Designing an antibody Fv against a ubiquitin-like domain

The target is a ubiquitin-like domain from Hexamita inflata.

Target sequence: MTQNTRPTNQRAYDPTFSGNIIKIKINTIDLDTKDGFTAYKLRQMIVFTFHLICKPNSFDVYFEDQLLSDTLLTLADYGISNGSSLTLKYKK

Starting Fv, numbered sequentially along each chain: VH: QVQLQESGPGLVAPSQSLSITCTVSGFSLRISTVNWVRQPPGKGLEWLGMIKHNGSASYNSALKSRLSISKDNSKSQVFLKMNSLHTDDTARYYCARMNEADISYWGQGTTVTVSS VL: DIVLTQSPASLSASVGETVTITCRASGNIGVFLAWYQQKQGKSPQLLVYYATYLVDGVPSRFSGSGSGTQYSLKINSLQPDDFGSYYCQHIDRRPFTFGGGTKLEIK

A model of the two together, with the target as the first chain:
Amino acid sequence: MTQNTRPTNQRAYDPTFSGNIIKIKINTIDLDTKDGFTAYKLRQMIVFTFHLICKPNSFDVYFEDQLLSDTLLTLADYGISNGSSLTLKYKK
Amino acid sequence: QVQLQESGPGLVAPSQSLSITCTVSGFSLRISTVNWVRQPPGKGLEWLGMIKHNGSASYNSALKSRLSISKDNSKSQVFLKMNSLHTDDTARYYCARMNEADISYWGQGTTVTVSS
Amino acid sequence: DIVLTQSPASLSASVGETVTITCRASGNIGVFLAWYQQKQGKSPQLLVYYATYLVDGVPSRFSGSGSGTQYSLKINSLQPDDFGSYYCQHIDRRPFTFGGGTKLEIK
């Protein structure tokens, strides 16, 4: 990590910083993502990466029996880190 | 049923502080975010910030030095405080729940006028 | 912060016309854009999420499009109920900024 002429704690000021790259599992299949991404973005990444034919809001995502019900929270906010396993379940 | 309602002072003098309370029902502040948005008369929407489930907050960078968002989970209340008011802080202030991609819930808003 | 620039700022149109409102982002926000409608005196109402999906109950004459930095909301065959203000908002990263708005008025 390299700092330049920016103020002290420049990483904390960078609004585009999306956190650390992590590898997680979605129903046992690996997904590379970032722990600073919101659950909102994770849903779209799942649809895109796995070539799903559905809307990003047509399934629920769980971590350790916790529903990721607030799409504005980040993966880190939910305690998701490298090696975490998540479960997808279609709604209804 | 999800509901949010803002309560504020109405009229405030410049240089003073603004305090607005958002009272929520139908969901838990322990697992949800709440957003604050304002709208000056005849103008557009401005995102002010949000409070997370864990009590930490994120702010609009232009206003961060004057804003504080906090909550009381047991009272189902979220608080917005803004210091050093200017007349251009006159606006309708909303709290909103935007937790799901395809649904948002907004309070009716409360008007705050900053005038001497 | 990502700046969303809407155009036009206002427009006048007649019932039955088709209008298009645009939103341009200052940086790539993918498909993480929403559209809101706000009637005078009312709170905003969500119309479109993930740039292109309509909220249940929104008439099919509304359509959203775009990805990356350029987005549009199109309203075919305008109805009296469609007049009001329209806002884009991005949900890519905090702060979740809004566009400046487009006021759609009856001609």

None of these binders has been made or tested; all structures and outcomes are computed.

The first mutant is VH M50H + VL Y50R. VH Met50 grazes target Leu72, while VL Tyr50 hydrogen-bonds with target Tyr40 and lies against Tyr40, Gln44 and Pro56. Following these changes, the target is predicted to be bound far worse than by the incumbent, the best design so far, here the starting Fv. No reliable pose emerges. Losing the well-connected tyrosine is a plausible cause, but the two changes cannot be separated.

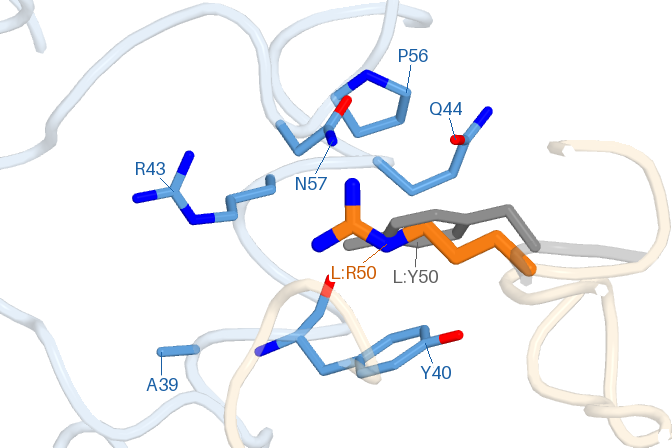
VL Y50R overlaid on the incumbent's pose near target Tyr40, Gln44 and Pro56, with the old side chain gray, the new one orange and target residues blue. These views use one predicted model apiece and draw its polar contacts as dashes; some don't hold up in repeat predictions, and the text doesn't count them.

Next comes VH D102W, which replaces an aspartate hydrogen-bonded to target Asn57. The predicted outcome is a large loss of affinity. The Fv cannot be placed with confidence. Tryptophan is much bulkier and lacks the carboxylate oxygens that accept hydrogen bonds, and either difference could matter.

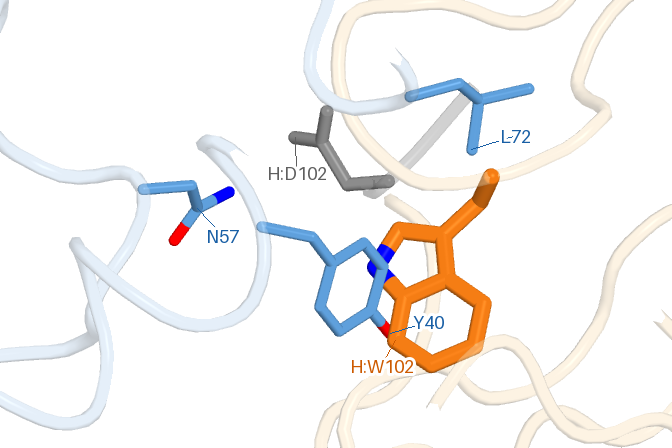
VH D102W overlaid on the incumbent's pose, with target Tyr40, Asn57 and Leu72.

In VH N99T + VL Y50W, the VL tyrosine changes along with VH Asn99, which rests on target Asp70 and hydrogen-bonds through its backbone to Thr71. The computation predicts that this pair weakens binding. VH Thr99 keeps the asparagine's contacts. VL Trp50 covers the same target residues and reaches Arg43, but the hydrogen bonds with Tyr40 disappear, and VL Tyr49 leaves target Asn57 for Pro56. The lost bonds make the tryptophan the likelier culprit, though it is not tried alone.

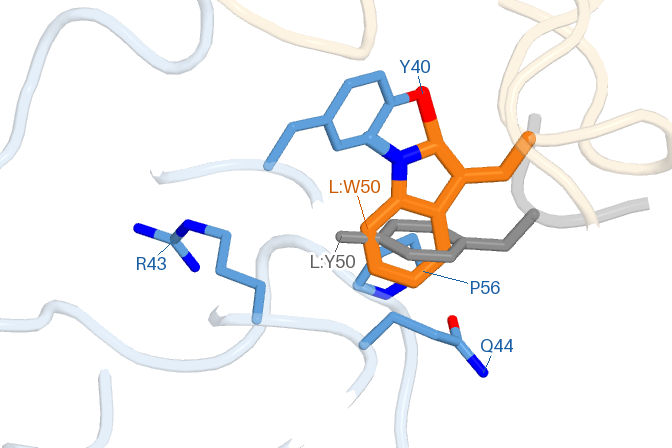
VL Y50W with target Tyr40, Arg43, Gln44 and Pro56.

Now take VH T33L + VL R93V. VH Thr33 hydrogen-bonds to target Asp70 through both side chain and backbone and touches Leu73; VL Arg93 only brushes target Pro15 and Thr16. Modelled binding deteriorates relative to the incumbent. VH Leu33 gains contact with target Leu72 and VL Val93 settles against Thr16, but the side-chain bond to Asp70 is gone. Extra nonpolar contact may be poor compensation for taking a partner away from a carboxylate.

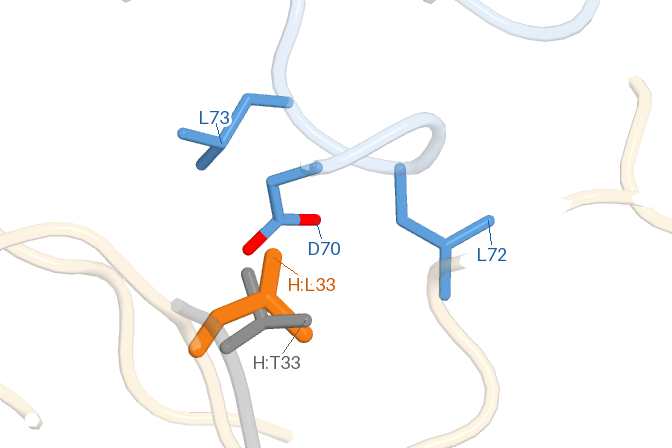
VH T33L with target Asp70, Leu72 and Leu73.

VH S32P + VH T33Y changes that threonine again, together with a serine that has only marginal contact with target Asp70. With these changes, affinity is expected to fall sharply. There is no dependable pose to inspect. Proline could distort the loop, and tyrosine could be too long to serve Asp70 as threonine does.

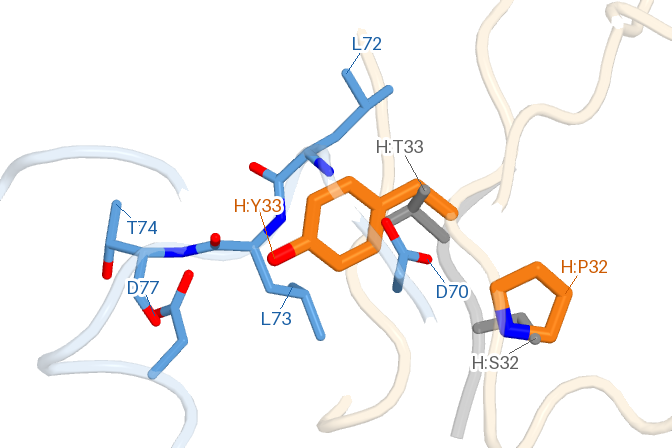
VH S32P + VH T33Y overlaid on the incumbent's pose, with target Asp70, Leu72, Leu73 and Asp77.

VH D102K + VL F32I replaces the partner of target Asn57 and a phenylalanine lying against target Tyr40, Lys41 and Gln44. The target is predicted to be bound far worse than by the incumbent. The model finds no convincing complex. Reversing the charge at VH 102, near target Arg43 and Lys55 in sequence or neighboring patches, may be enough, and the isoleucine cannot be judged separately.

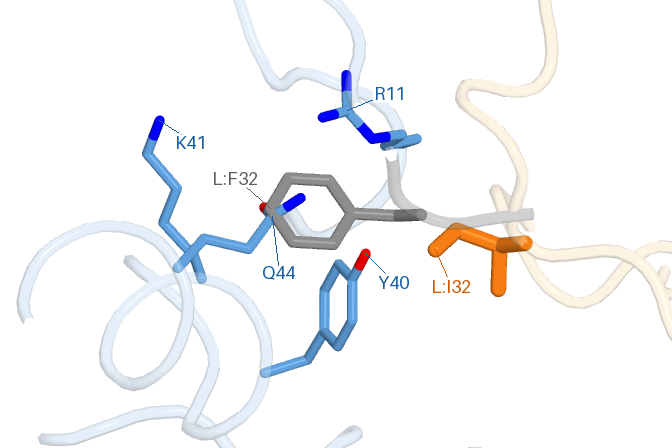
VL F32I with target Tyr40, Lys41 and Gln44.

VL D92Y changes an aspartate that touches target Lys41 and forms a salt bridge with it. The prediction is a large loss of affinity. VL Tyr92 scarcely reaches the lysine, and the salt bridge is lost. Since this is a single change, it suggests that Lys41 needs a negatively charged partner.

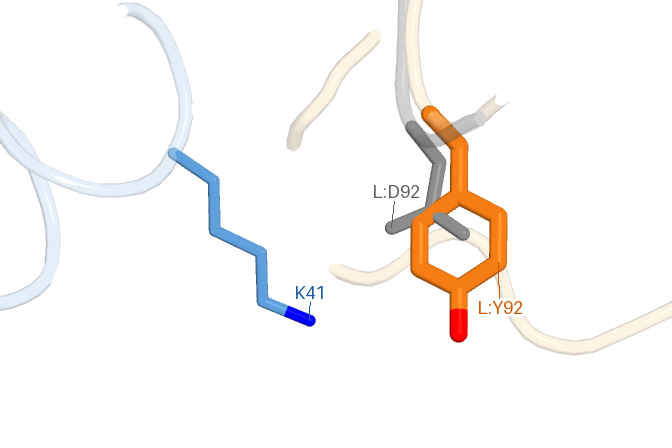
VL D92Y with target Lys41.

VH D102M puts methionine in place of the aspartate bonded to target Asn57. It is computed to weaken binding greatly. Again no trustworthy pose results. Methionine is flexible and uncharged, so neither a bulky ring nor a positive charge is needed to upset this position. What the three replacements share is loss of the short carboxylate side chain, which is probably what matters.

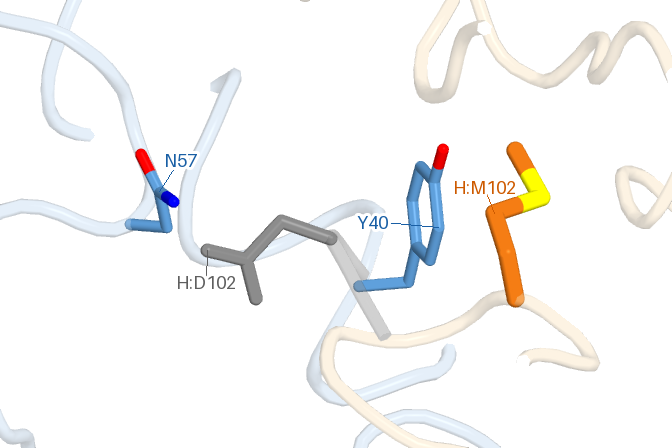
VH D102M overlaid on the incumbent's pose, with target Tyr40 and Asn57.

In VL I91L + VL D92E, the old isoleucine rests against target Tyr40 and the old aspartate pairs with target Lys41. Predicted binding improves, and this mutant becomes the incumbent. VL Leu91 still contacts Tyr40, while VL Glu92 keeps the salt bridge and adds a hydrogen bond from its backbone to Lys41. Unlike tyrosine, glutamate preserves the charge, and its extra length may allow a better geometry. The gain belongs to the pair, and both changes are carried forward.

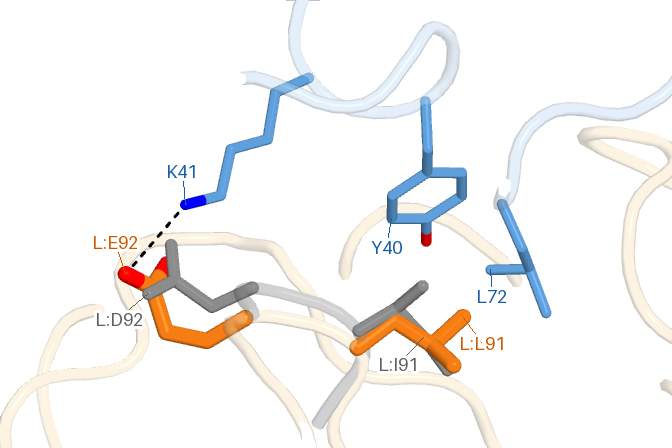
VL I91L + VL D92E with target Tyr40, Lys41 and Leu72.

VL F32Y adds a hydroxyl to the ring that contacts target Tyr40, Lys41 and Gln44. Affinity is expected to stay about where it is, so the incumbent stands. VL Tyr32 touches the same residues, and VL Glu92 fits more closely against Lys41. The hydroxyl finds no hydrogen bond with the target, which may be why it adds nothing.

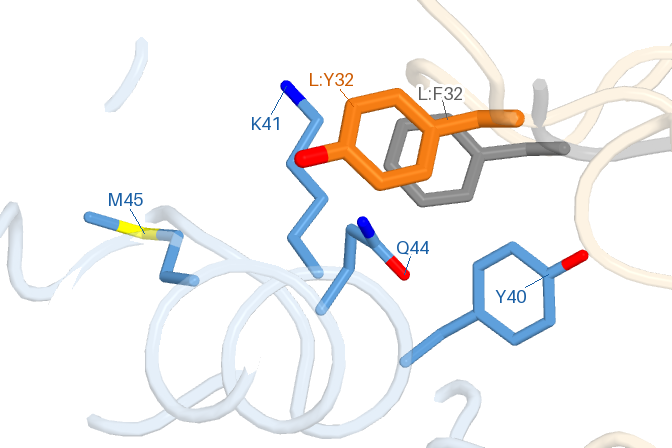
VL F32Y with target Tyr40, Lys41, Gln44 and Met45.

VH I31F + VL F32W enlarges the same ring and also an isoleucine that lightly touches target Gln66, Asp70 and Leu73. After these changes, the modelled Fv binds far worse than the incumbent. Its placement is uncertain. Crowding at either site is possible, but there are no reliable contacts to show it.

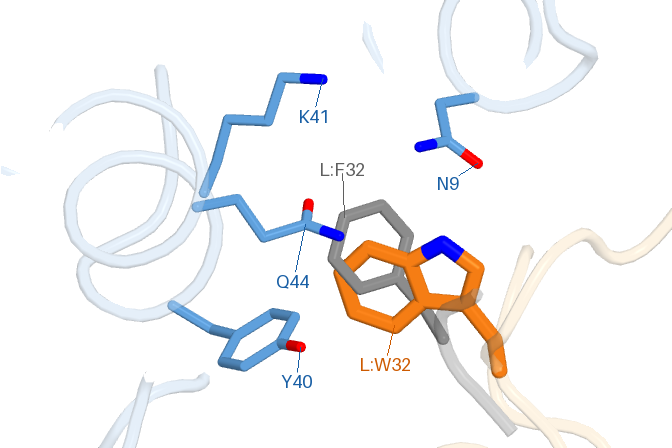
VL F32W with target Tyr40, Lys41 and Gln44.

VL Y50K + VL D56F replaces the tyrosine bonded to target Tyr40 and an aspartate at the fringe of target Lys55. The predicted result is a steep drop in affinity. No well-defined complex forms in the model. Every mutant lacking VL Tyr50 has fared worse, which suggests that both its ring and its hydroxyl count, although each carries a second change.

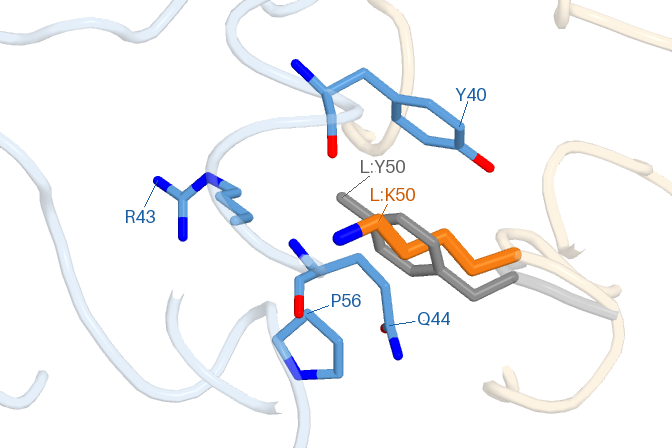
VL Y50K overlaid on the incumbent's pose, with target Tyr40, Arg43, Gln44 and Pro56.

VH A101P changes an alanine that, in the incumbent, only skims target Tyr40 and Thr71. The calculation predicts stronger binding, and the proline joins the incumbent. VH Pro101 sits against both residues, and VH Asn99 gains a hydrogen bond to the backbone of target Ser69. The ring probably fills space that alanine leaves open, and it may also stiffen CDR-H3 in a useful shape.

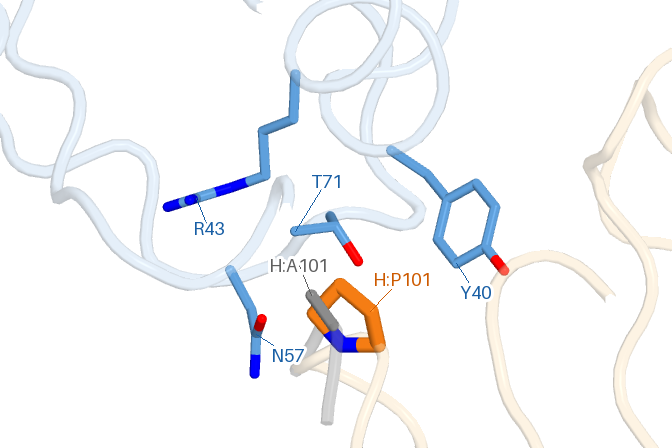
VH A101P with target Tyr40, Arg43, Asn57 and Thr71.

Consider VH N99S + VL F32T. The asparagine now contacts target Ser69, Asp70 and Thr71, and the phenylalanine still meets target Tyr40, Lys41 and Gln44. Computed binding improves over the incumbent, and both changes are kept. VH Ser99 trades the Ser69 bond for one to Asp70 and preserves the backbone bonds to Thr71. VL Thr32 retains Tyr40 and Lys41 but releases Gln44, which gains a hydrogen bond with the backbone of VL Val31.

The adjustment spreads further. VH Met98 reaches target Leu72 and VH Pro101 reaches Asn57, while VH His53 and VL Tyr49 lose hydrogen bonds to target Asp77 and Asn57, respectively. A second hydroxyl for Asp70 is an attractive explanation, but neither change is isolated. An aromatic ring at VL 32 is evidently dispensable in this setting.

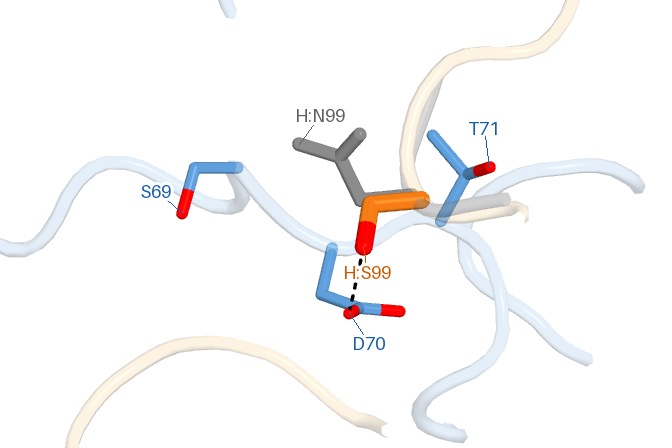
VH N99S with target Ser69, Asp70 and Thr71.

In VH N35L + VL R93S, the asparagine has little contact with target Leu72. The arginine, by now, hydrogen-bonds to target Ser18 and to the backbones of Pro15 and Thr16. With this pair, affinity is predicted to decrease, and the incumbent stays. VH Leu35 meets Leu72 and VL Ser93 touches target Phe17, but the arginine's bonds vanish, as does the one between VL Val31 and target Gln44. Serine is probably too short to sustain that network, though the leucine may share the blame.

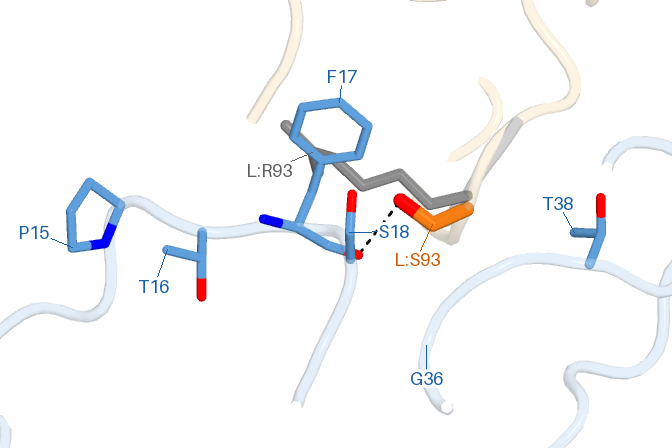
VL R93S with target Pro15, Thr16, Phe17 and Ser18.

The best design overall is therefore VH N99S + VH A101P + VL F32T + VL I91L + VL D92E, predicted to bind far better than the starting Fv and with a confidently modelled interface.

Its sequence: VH: QVQLQESGPGLVAPSQSLSITCTVSGFSLRISTVNWVRQPPGKGLEWLGMIKHNGSASYNSALKSRLSISKDNSKSQVFLKMNSLHTDDTARYYCARMSEPDISYWGQGTTVTVSS VL: DIVLTQSPASLSASVGETVTITCRASGNIGVTLAWYQQKQGKSPQLLVYYATYLVDGVPSRFSGSGSGTQYSLKINSLQPDDFGSYYCQHLERRPFTFGGGTKLEIK

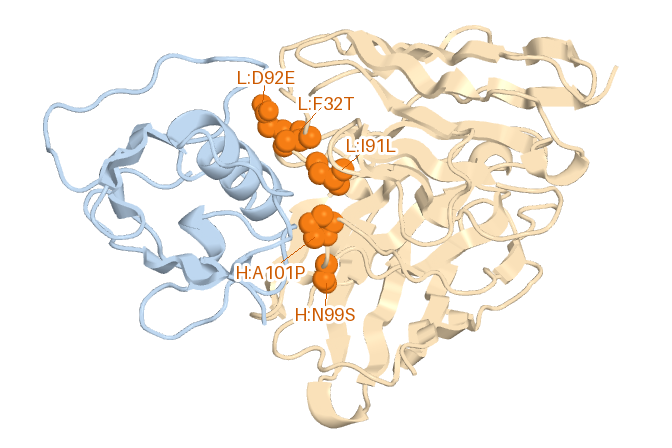
The whole final complex, with the target pale blue, the binder pale orange and the side chains that differ from the start as orange spheres.

For this target, the predictions favor close packing around Tyr40, supplied by tyrosine at VL 50, proline at VH 101, leucine at VL 91 and threonine at VL 32. They favor an acid at VL 92 for target Lys41, glutamate in the best design, and aspartate at VH 102 for target Asn57. Target Asp70 is served by small hydroxyl side chains at VH 33 and VH 99, with the backbone of the latter bonded to Thr71. Arginine at VL 93 engages the target loop from Pro15 to Ser18. The modelled interface also has VH Lys52 and VL Arg94 pairing with target Asp77, and VH Met50, VH Met98 and VL Phe96 covering target Leu72.

The predictions argue most clearly against removing the acids at VH 102 and VL 92. On the weaker evidence of paired changes, they also discourage replacing VL Tyr50, adding bulk at VH 33, and giving up hydrogen bonds in exchange for more nonpolar contact.